Scientist: The starting design is a nanobody against a phage tail assembly protein from Neisseriaceae.

Target: MAQNEAQKLQENLGVNKVIELFCPVVLADGTRLESVTMRRAKVGDLRAVSHFEGEAAQEIAMLARLCRLVPEDLEDLDLCDYRQLQEFFRTCTEPPVAAGR

Nanobody: EVQLVESGGGLVQPGGSLRLSCAASGSTSFTVEKAWYRQAPGKGRELVAGILLGGFTYYADSVKGRFTISRDNAKNTLYLQMNSLRPEDTAVYYCAFQIYDAATNTLDLYWGQGTLVTVSS

Modelled complex:
């Protein structure tokens, strides 16, 4: 109840985004993933992924963190869905209120 | 410490092409975003195109299909290929890098000084 109310408030403020996958995947544990919920990136996330070698590894680690998944889960996504995650990450350098203008 | 220097601007006829370059010097090891902005006389600065950390590119609607952003990480250089130029593309073009500095735990935005592009017959 309180957890659901907090989630709804965060979605209304643009803090989290639910992204529907065009091409759902089955994860290694057998779970069918049809959508992902992404949170906005913070400076701590940049610190956590800054030690990976190479921009591709840094990006996939970043996106996985924001989805609360592991990099291996994202490696199985269709490129069109990976692109949706990239677009959300792009907006994280802008204020969430500015994104609604 | 980080310095961005644009080049390649100039006077060109409508329908012509130009290639802009942005050479970066200093510590740019964790660049989150690289982008081109422009500012026309009497207007605000607007996004033209950008490249995100993993190579994802994006464009303003007004330039999509005509402009191509690219990078050469080995040369630490960002490019903008501008084709089918129109008078309304006349502006000062700026490159901008968003760089994470792990030592200070800061995300810093750096701007170049700009290069003028004039599209006129």
């Amino acid at each position: 109840m309180a957890q659901n109310e907090a989630q709804k408030l965060q979605e209304n403020l643009g803090v989290n985004k639910v992204i529907e996958l065009f091409c759902p995947v089955v994860l290694a544990d057998g779970t069918r993933l049809e959508s992902v919920t992404m949170r906005r990136a913070k400076v701590g996330d940049l610190r956590a992924v800054s030690h990976f070698e190479g921009e591709a590894a840094q990006e996939i680690a970043m996106l996985a963190r924001l989805c609360r998944l592991v990099p291996e889960d994202l490696e199985d996504l269709d490129l069109c869905d990976y692109r949706q995650l990239q677009e959300f990450f792009r907006t994280c350098t802008e204020p969430p209120v500015a994104a609604g203008r | 410490e980080v310095q961005l220097v644009e080049s390649g601007g100039g006077l060109v006829q409508p329908g012509g092409s130009l290639r802009l370059s942005c050479a970066a010097s200093g510590s740019t090891s964790f660049t989150v975003e690289k982008a081109w902005y422009r500012q026309a006389p009497g207007k605000g600065r607007e996004l033209v195109a950008g490249i995100l950390l993993g190579g994802f590119t994006y464009y303003a609607d007004s330039v999509k299909g005509r402009f191509t952003i690219s990078r050469d990480n080995a040369k630490n250089t960002l490019y903008l290929q501008m084709n089918s130029l129109r008078p309304e593309d006349t502006a000062v073009y700026y490159c901008a890098f968003q760089i994470y500095d792990a030592a200070t735990n800061t995300l810093d935005l750096y701007w170049g000084q700009g290069t003028l592009v004039t599209v006129s017959s």

Numbering each chain sequentially, without an antibody scheme, how does it sit?

Colleague: It lies mostly against helices. Binder Phe30, Val32, Tyr100 and Leu107 gather around target Leu46. In CDR2, Leu52, Phe56 and Tyr58 cover the target stretch from Arg83 to Arg90, while framework Arg71 forms a salt bridge with target Glu55. All structures and outcomes here are computed, not measured.

Scientist: What does Phe56Tyr do? The phenylalanine rests against target Arg83, Gln86 and Glu87.

Colleague: This variant is expected to be a stronger binder and becomes the parent. Tyrosine keeps those contacts, reaches target Arg90 and hydrogen-bonds to Glu87. Its hydroxyl probably suits this polar surface.

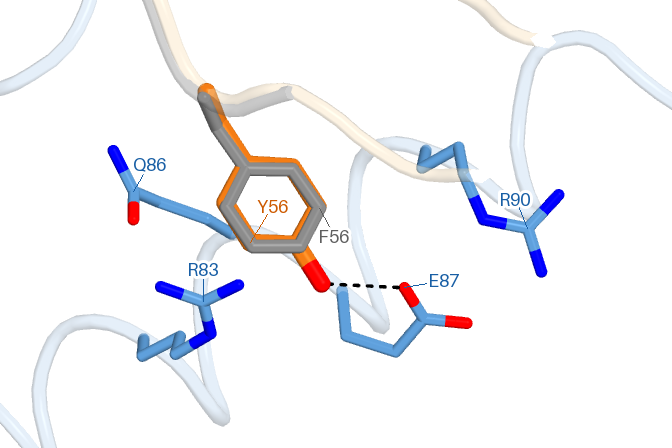
Phe56Tyr, old side chain gray and new orange, with target Arg83, Gln86, Glu87 and Arg90 in blue. These views use one predicted model apiece and draw its polar contacts as dashes; the text follows the consensus of the predictions, so the two can differ.

Scientist: And Leu53Thr+Tyr56Asp? That replaces the same tyrosine and a leucine touching target Glu55, Gln58, Glu59 and Phe89.

Colleague: The pair is computed to be strongly unfavorable, with no reliable placement on the target. Shorter side chains may lose packing, and aspartate may repel target Glu87, but their effects can't be separated.

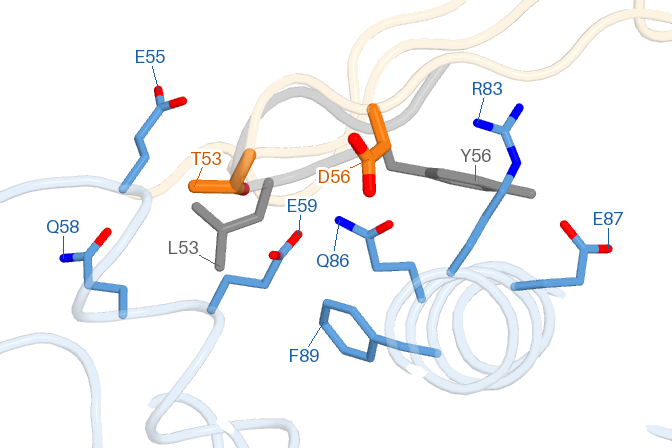
Leu53Thr+Tyr56Asp overlaid on the parent's pose, with target Glu55, Gln58, Arg83 and Glu87.

Scientist: What about Ala102Pro in CDR3, where alanine has no steady target contact?

Colleague: Predicted binding is about the same, so the parent stays. Proline only grazes target Ser50, perhaps too lightly to matter.

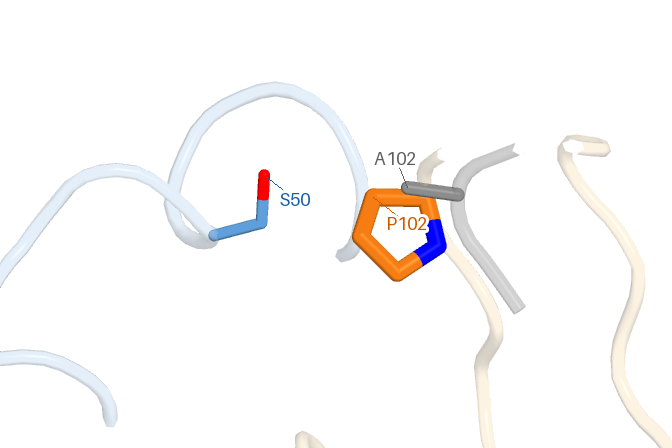
Ala102Pro with target Ser50.

Scientist: Binder Phe30 lies against target Leu46, Val49, Ser50 and Gln58. How does Phe30Asn fare?

Colleague: A much weaker binder is expected, and its pose is uncertain. Small, polar asparagine probably can't cover this partly hydrophobic patch.

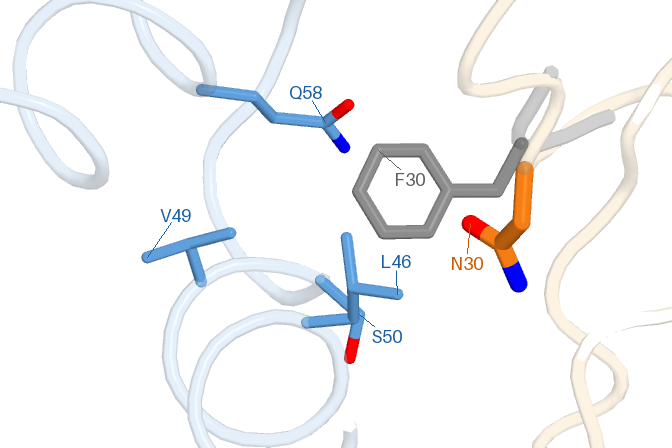
Phe30Asn with target Leu46, Val49, Ser50 and Gln58.

Scientist: Tyr58Gln changes a residue that leans on target Arg90. What follows?

Colleague: It is computed to be highly unfavorable. No dependable pose emerges, but the ring may give the arginine a flat surface that flexible glutamine can't supply.

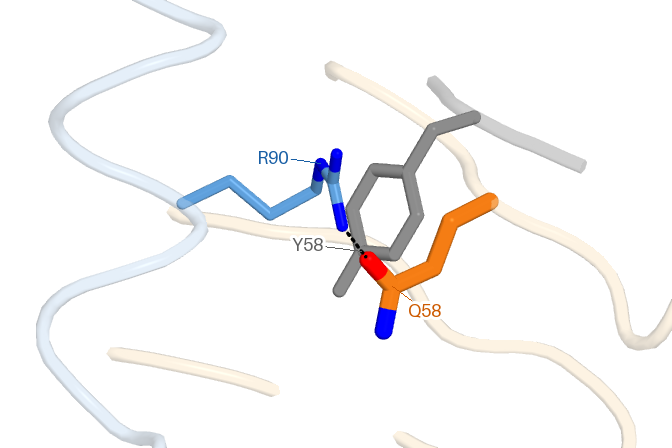
Tyr58Gln with target Arg90.

Scientist: Glu33Lys reverses a charge in CDR1, where glutamate hydrogen-bonds to target Thr93. What happens?

Colleague: The mutation is computed to be favorable and joins the parent. Lysine packs against Thr93, hydrogen-bonds to its side chain and backbone, and forms a salt bridge with target Glu94, plausibly turning repulsion into attraction. Elsewhere, binder Tyr37 gains a hydrogen bond to Glu94, and the binder's Gly54 backbone gains one to target Glu55, while binder Leu53 loses target Glu59.

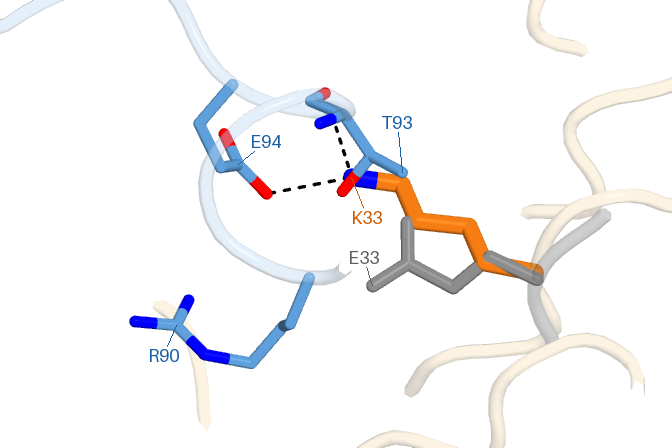
Glu33Lys with target Arg90, Thr93 and Glu94.

Scientist: Next door, Val32 touches target Leu46. What about Val32Pro?

Colleague: That is expected to be a far weaker binder. Proline still meets Leu46, but hydrogen bonds from binder Lys33, Tyr37 and Gly54 to target Thr93, Glu94 and Glu55, respectively, are lost. Its constrained backbone may shift the loop and how the nanobody sits.

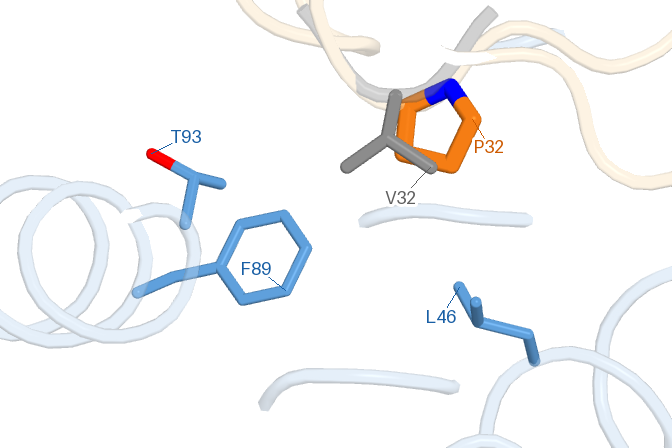
Val32Pro with target Leu46, Phe89 and Thr93.

Scientist: Tyr100Phe takes the hydroxyl off a ring contacting target Leu46 and Arg47. Does that matter?

Colleague: It is computed to be neutral, so tyrosine stays. Phenylalanine touches both, plus target Val43 and Ser50, suggesting that the hydroxyl is dispensable.

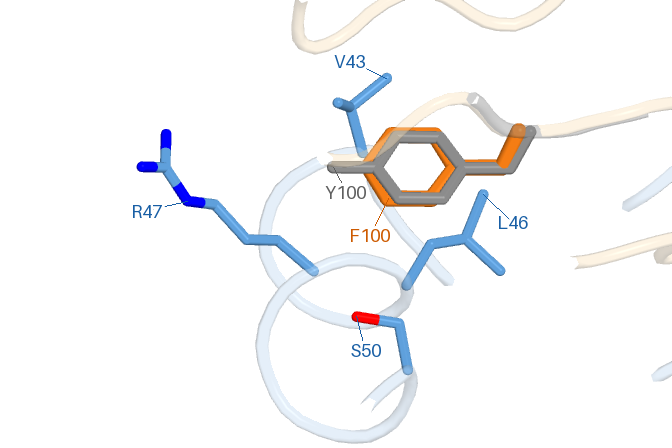
Tyr100Phe with target Val43, Leu46, Arg47 and Ser50.

Scientist: And Leu52Arg, where leucine nestles against target Phe89 and Arg90?

Colleague: Much weaker binding is expected, without a trustworthy pose. Arginine probably spoils nonpolar packing while bringing a positive charge close to Arg90.

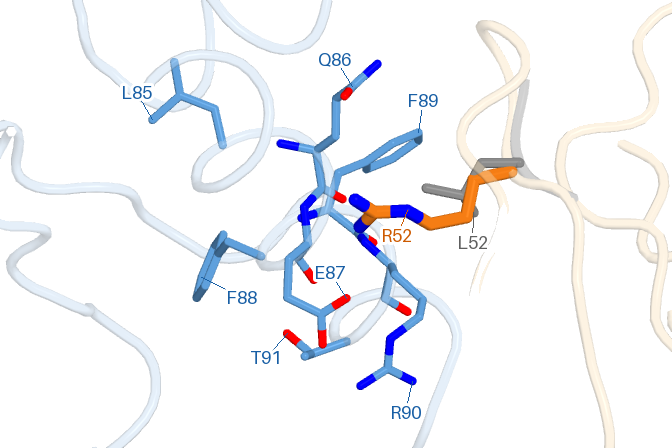
Leu52Arg overlaid on the parent's pose, with target Gln86, Phe89 and Arg90.

Scientist: Binder Leu107 also contacts target Leu46. What does Leu107Phe give?

Colleague: Little change is predicted, and the parent keeps leucine. The ring holds the same contact, and binder Val32 now reaches target Phe89. There seems to be room for extra bulk, but no reward.

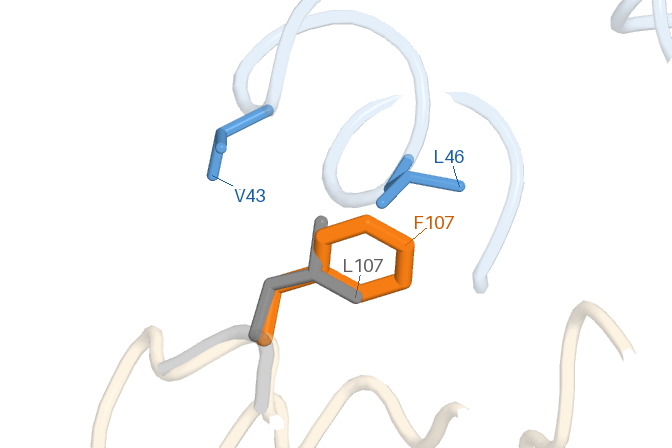
Leu107Phe with target Val43 and Leu46.

Scientist: How about Thr57Asp? The threonine just brushes target Arg83.

Colleague: The computed effect is negligible, so it isn't kept. Aspartate's contact is equally faint, apparently too marginal for useful charge pairing.

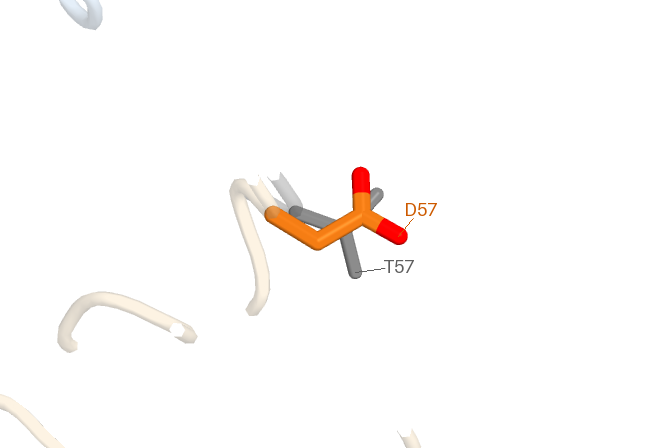
Thr57Asp, with no target residue near enough to draw.

Scientist: And Ser29Lys, at a CDR1 serine without a consistent target contact?

Colleague: It is expected to bind much like the parent, which stays. Lysine finds no steady partner either, probably remaining in solvent.

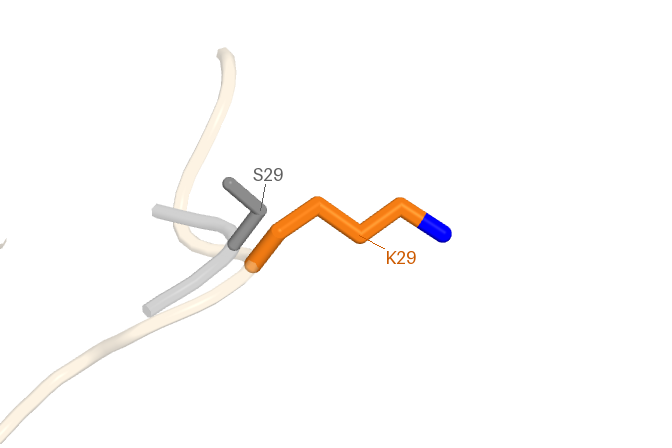
Ser29Lys, with no target residue within drawing range.

Scientist: Val32Phe+Gly54His changes the valine on target Leu46 and the glycine whose backbone bonds to target Glu55. What is the result?

Colleague: Together they are computed to be very unfavorable, leaving the placement unresolved. Either large ring might crowd the interface, though neither is tested alone.

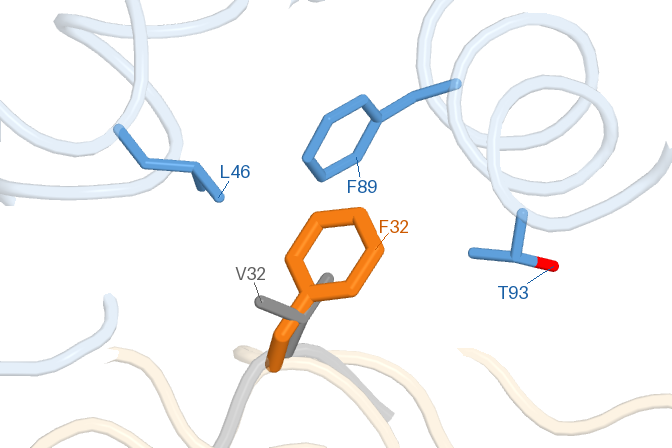
Val32Phe with target Leu46, Phe89 and Thr93.

Scientist: What of Phe30Met+Ala102Pro? The phenylalanine covers target Leu46, Val49, Ser50 and Gln58, and the alanine now skims Ser50.

Colleague: A stronger binder is expected, and both mutations enter the parent. Methionine keeps those contacts except Val49, and proline settles against Ser50, although binder Lys33 loses its hydrogen bond to the side chain of target Thr93. Ala102Pro alone is neutral in an earlier parent, so the gain may come from methionine's flexible fit or from the combination.

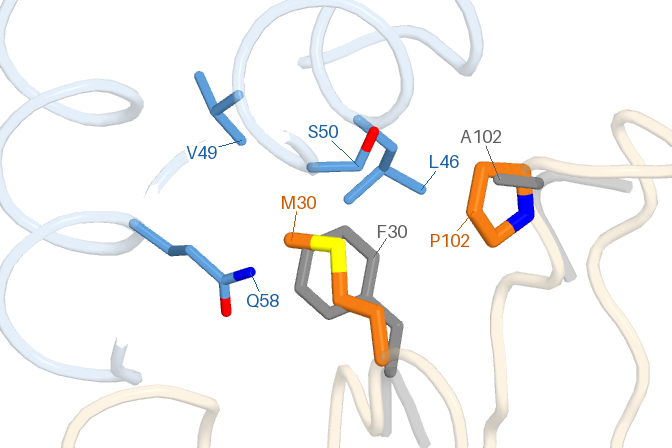
Phe30Met+Ala102Pro with target Leu46, Val49, Ser50 and Gln58.

Scientist: How does Gly54Asn+Tyr56Thr do? The glycine bonds to target Glu55, and the tyrosine spans target Arg83, Gln86, Glu87 and Arg90.

Colleague: This variant is expected to be a much weaker binder and has no convincing pose. Threonine may be too short to replace the ring, or the loop may need glycine's flexibility, or both.

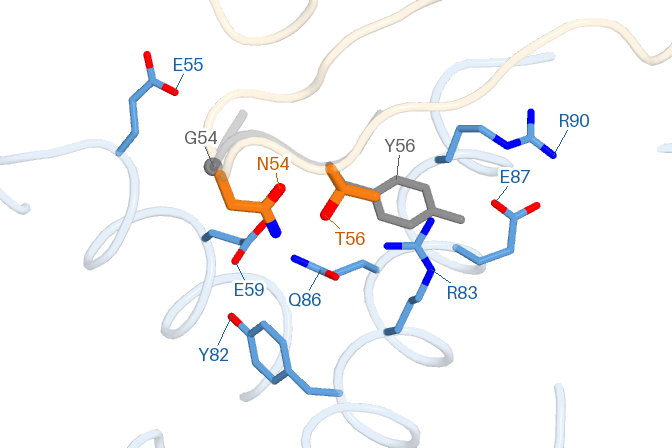
Gly54Asn+Tyr56Thr overlaid on the parent's pose, with target Glu55, Arg83, Gln86, Glu87 and Arg90.

Scientist: And Tyr100Leu? That tyrosine now lies across target Val43, Leu46, Arg47 and Ser50.

Colleague: It is computed to be sharply unfavorable, so the parent stands. Leucine retains only Leu46 and Arg47, though binder Val32 picks up target Phe89. Since phenylalanine is tolerated here, a broad aromatic face is probably what matters.

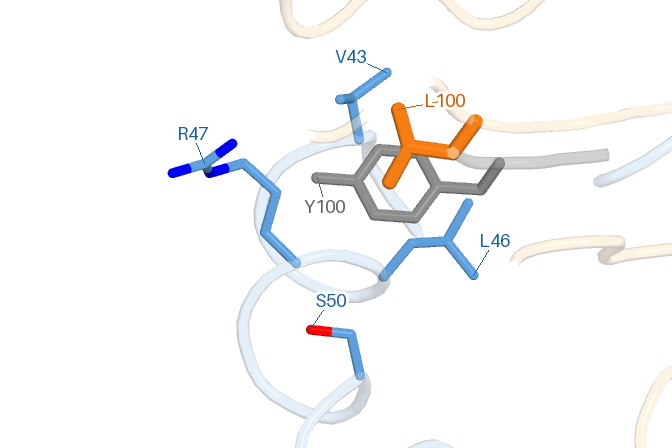
Tyr100Leu with target Val43, Leu46, Arg47 and Ser50.

Scientist: Which design comes out best overall?

Colleague: The one carrying Phe30Met+Glu33Lys+Phe56Tyr+Ala102Pro. It is expected to be a far stronger binder than the starting design, and its interface is confidently modelled.

Final sequence: EVQLVESGGGLVQPGGSLRLSCAASGSTSMTVKKAWYRQAPGKGRELVAGILLGGYTYYADSVKGRFTISRDNAKNTLYLQMNSLRPEDTAVYYCAFQIYDPATNTLDLYWGQGTLVTVSS

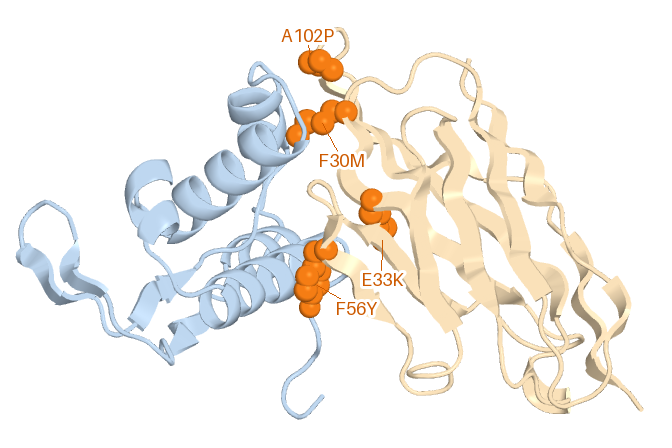
The final complex, target pale blue and binder pale orange, with side chains that differ from the start as orange spheres.

Scientist: So what does this target want from a binder?

Colleague: The predictions favor hydrophobic cover around target Leu46, supplied by binder Met30, Val32, an aromatic ring at 100 and leucine or phenylalanine at 107. Binder Pro102 accompanies Met30 against target Ser50. Along the target's Arg83 to Arg90 stretch, they favor nonpolar Leu52 and tyrosines at 56 and 58 on the binder. Positive charges suit particular acidic partners, with binder Lys33 facing target Glu94 and binder Arg71 facing target Glu55.

On the binder, the predictions argue against a small polar residue at 30, proline at 32, arginine at 52, and losing the ring at 58 or 100. Keeping Leu53, Gly54 and the ring at 56 also looks prudent, though that evidence comes only from paired mutations. Adding charge at 29 or 57, which scarcely engage the target, brings no predicted gain.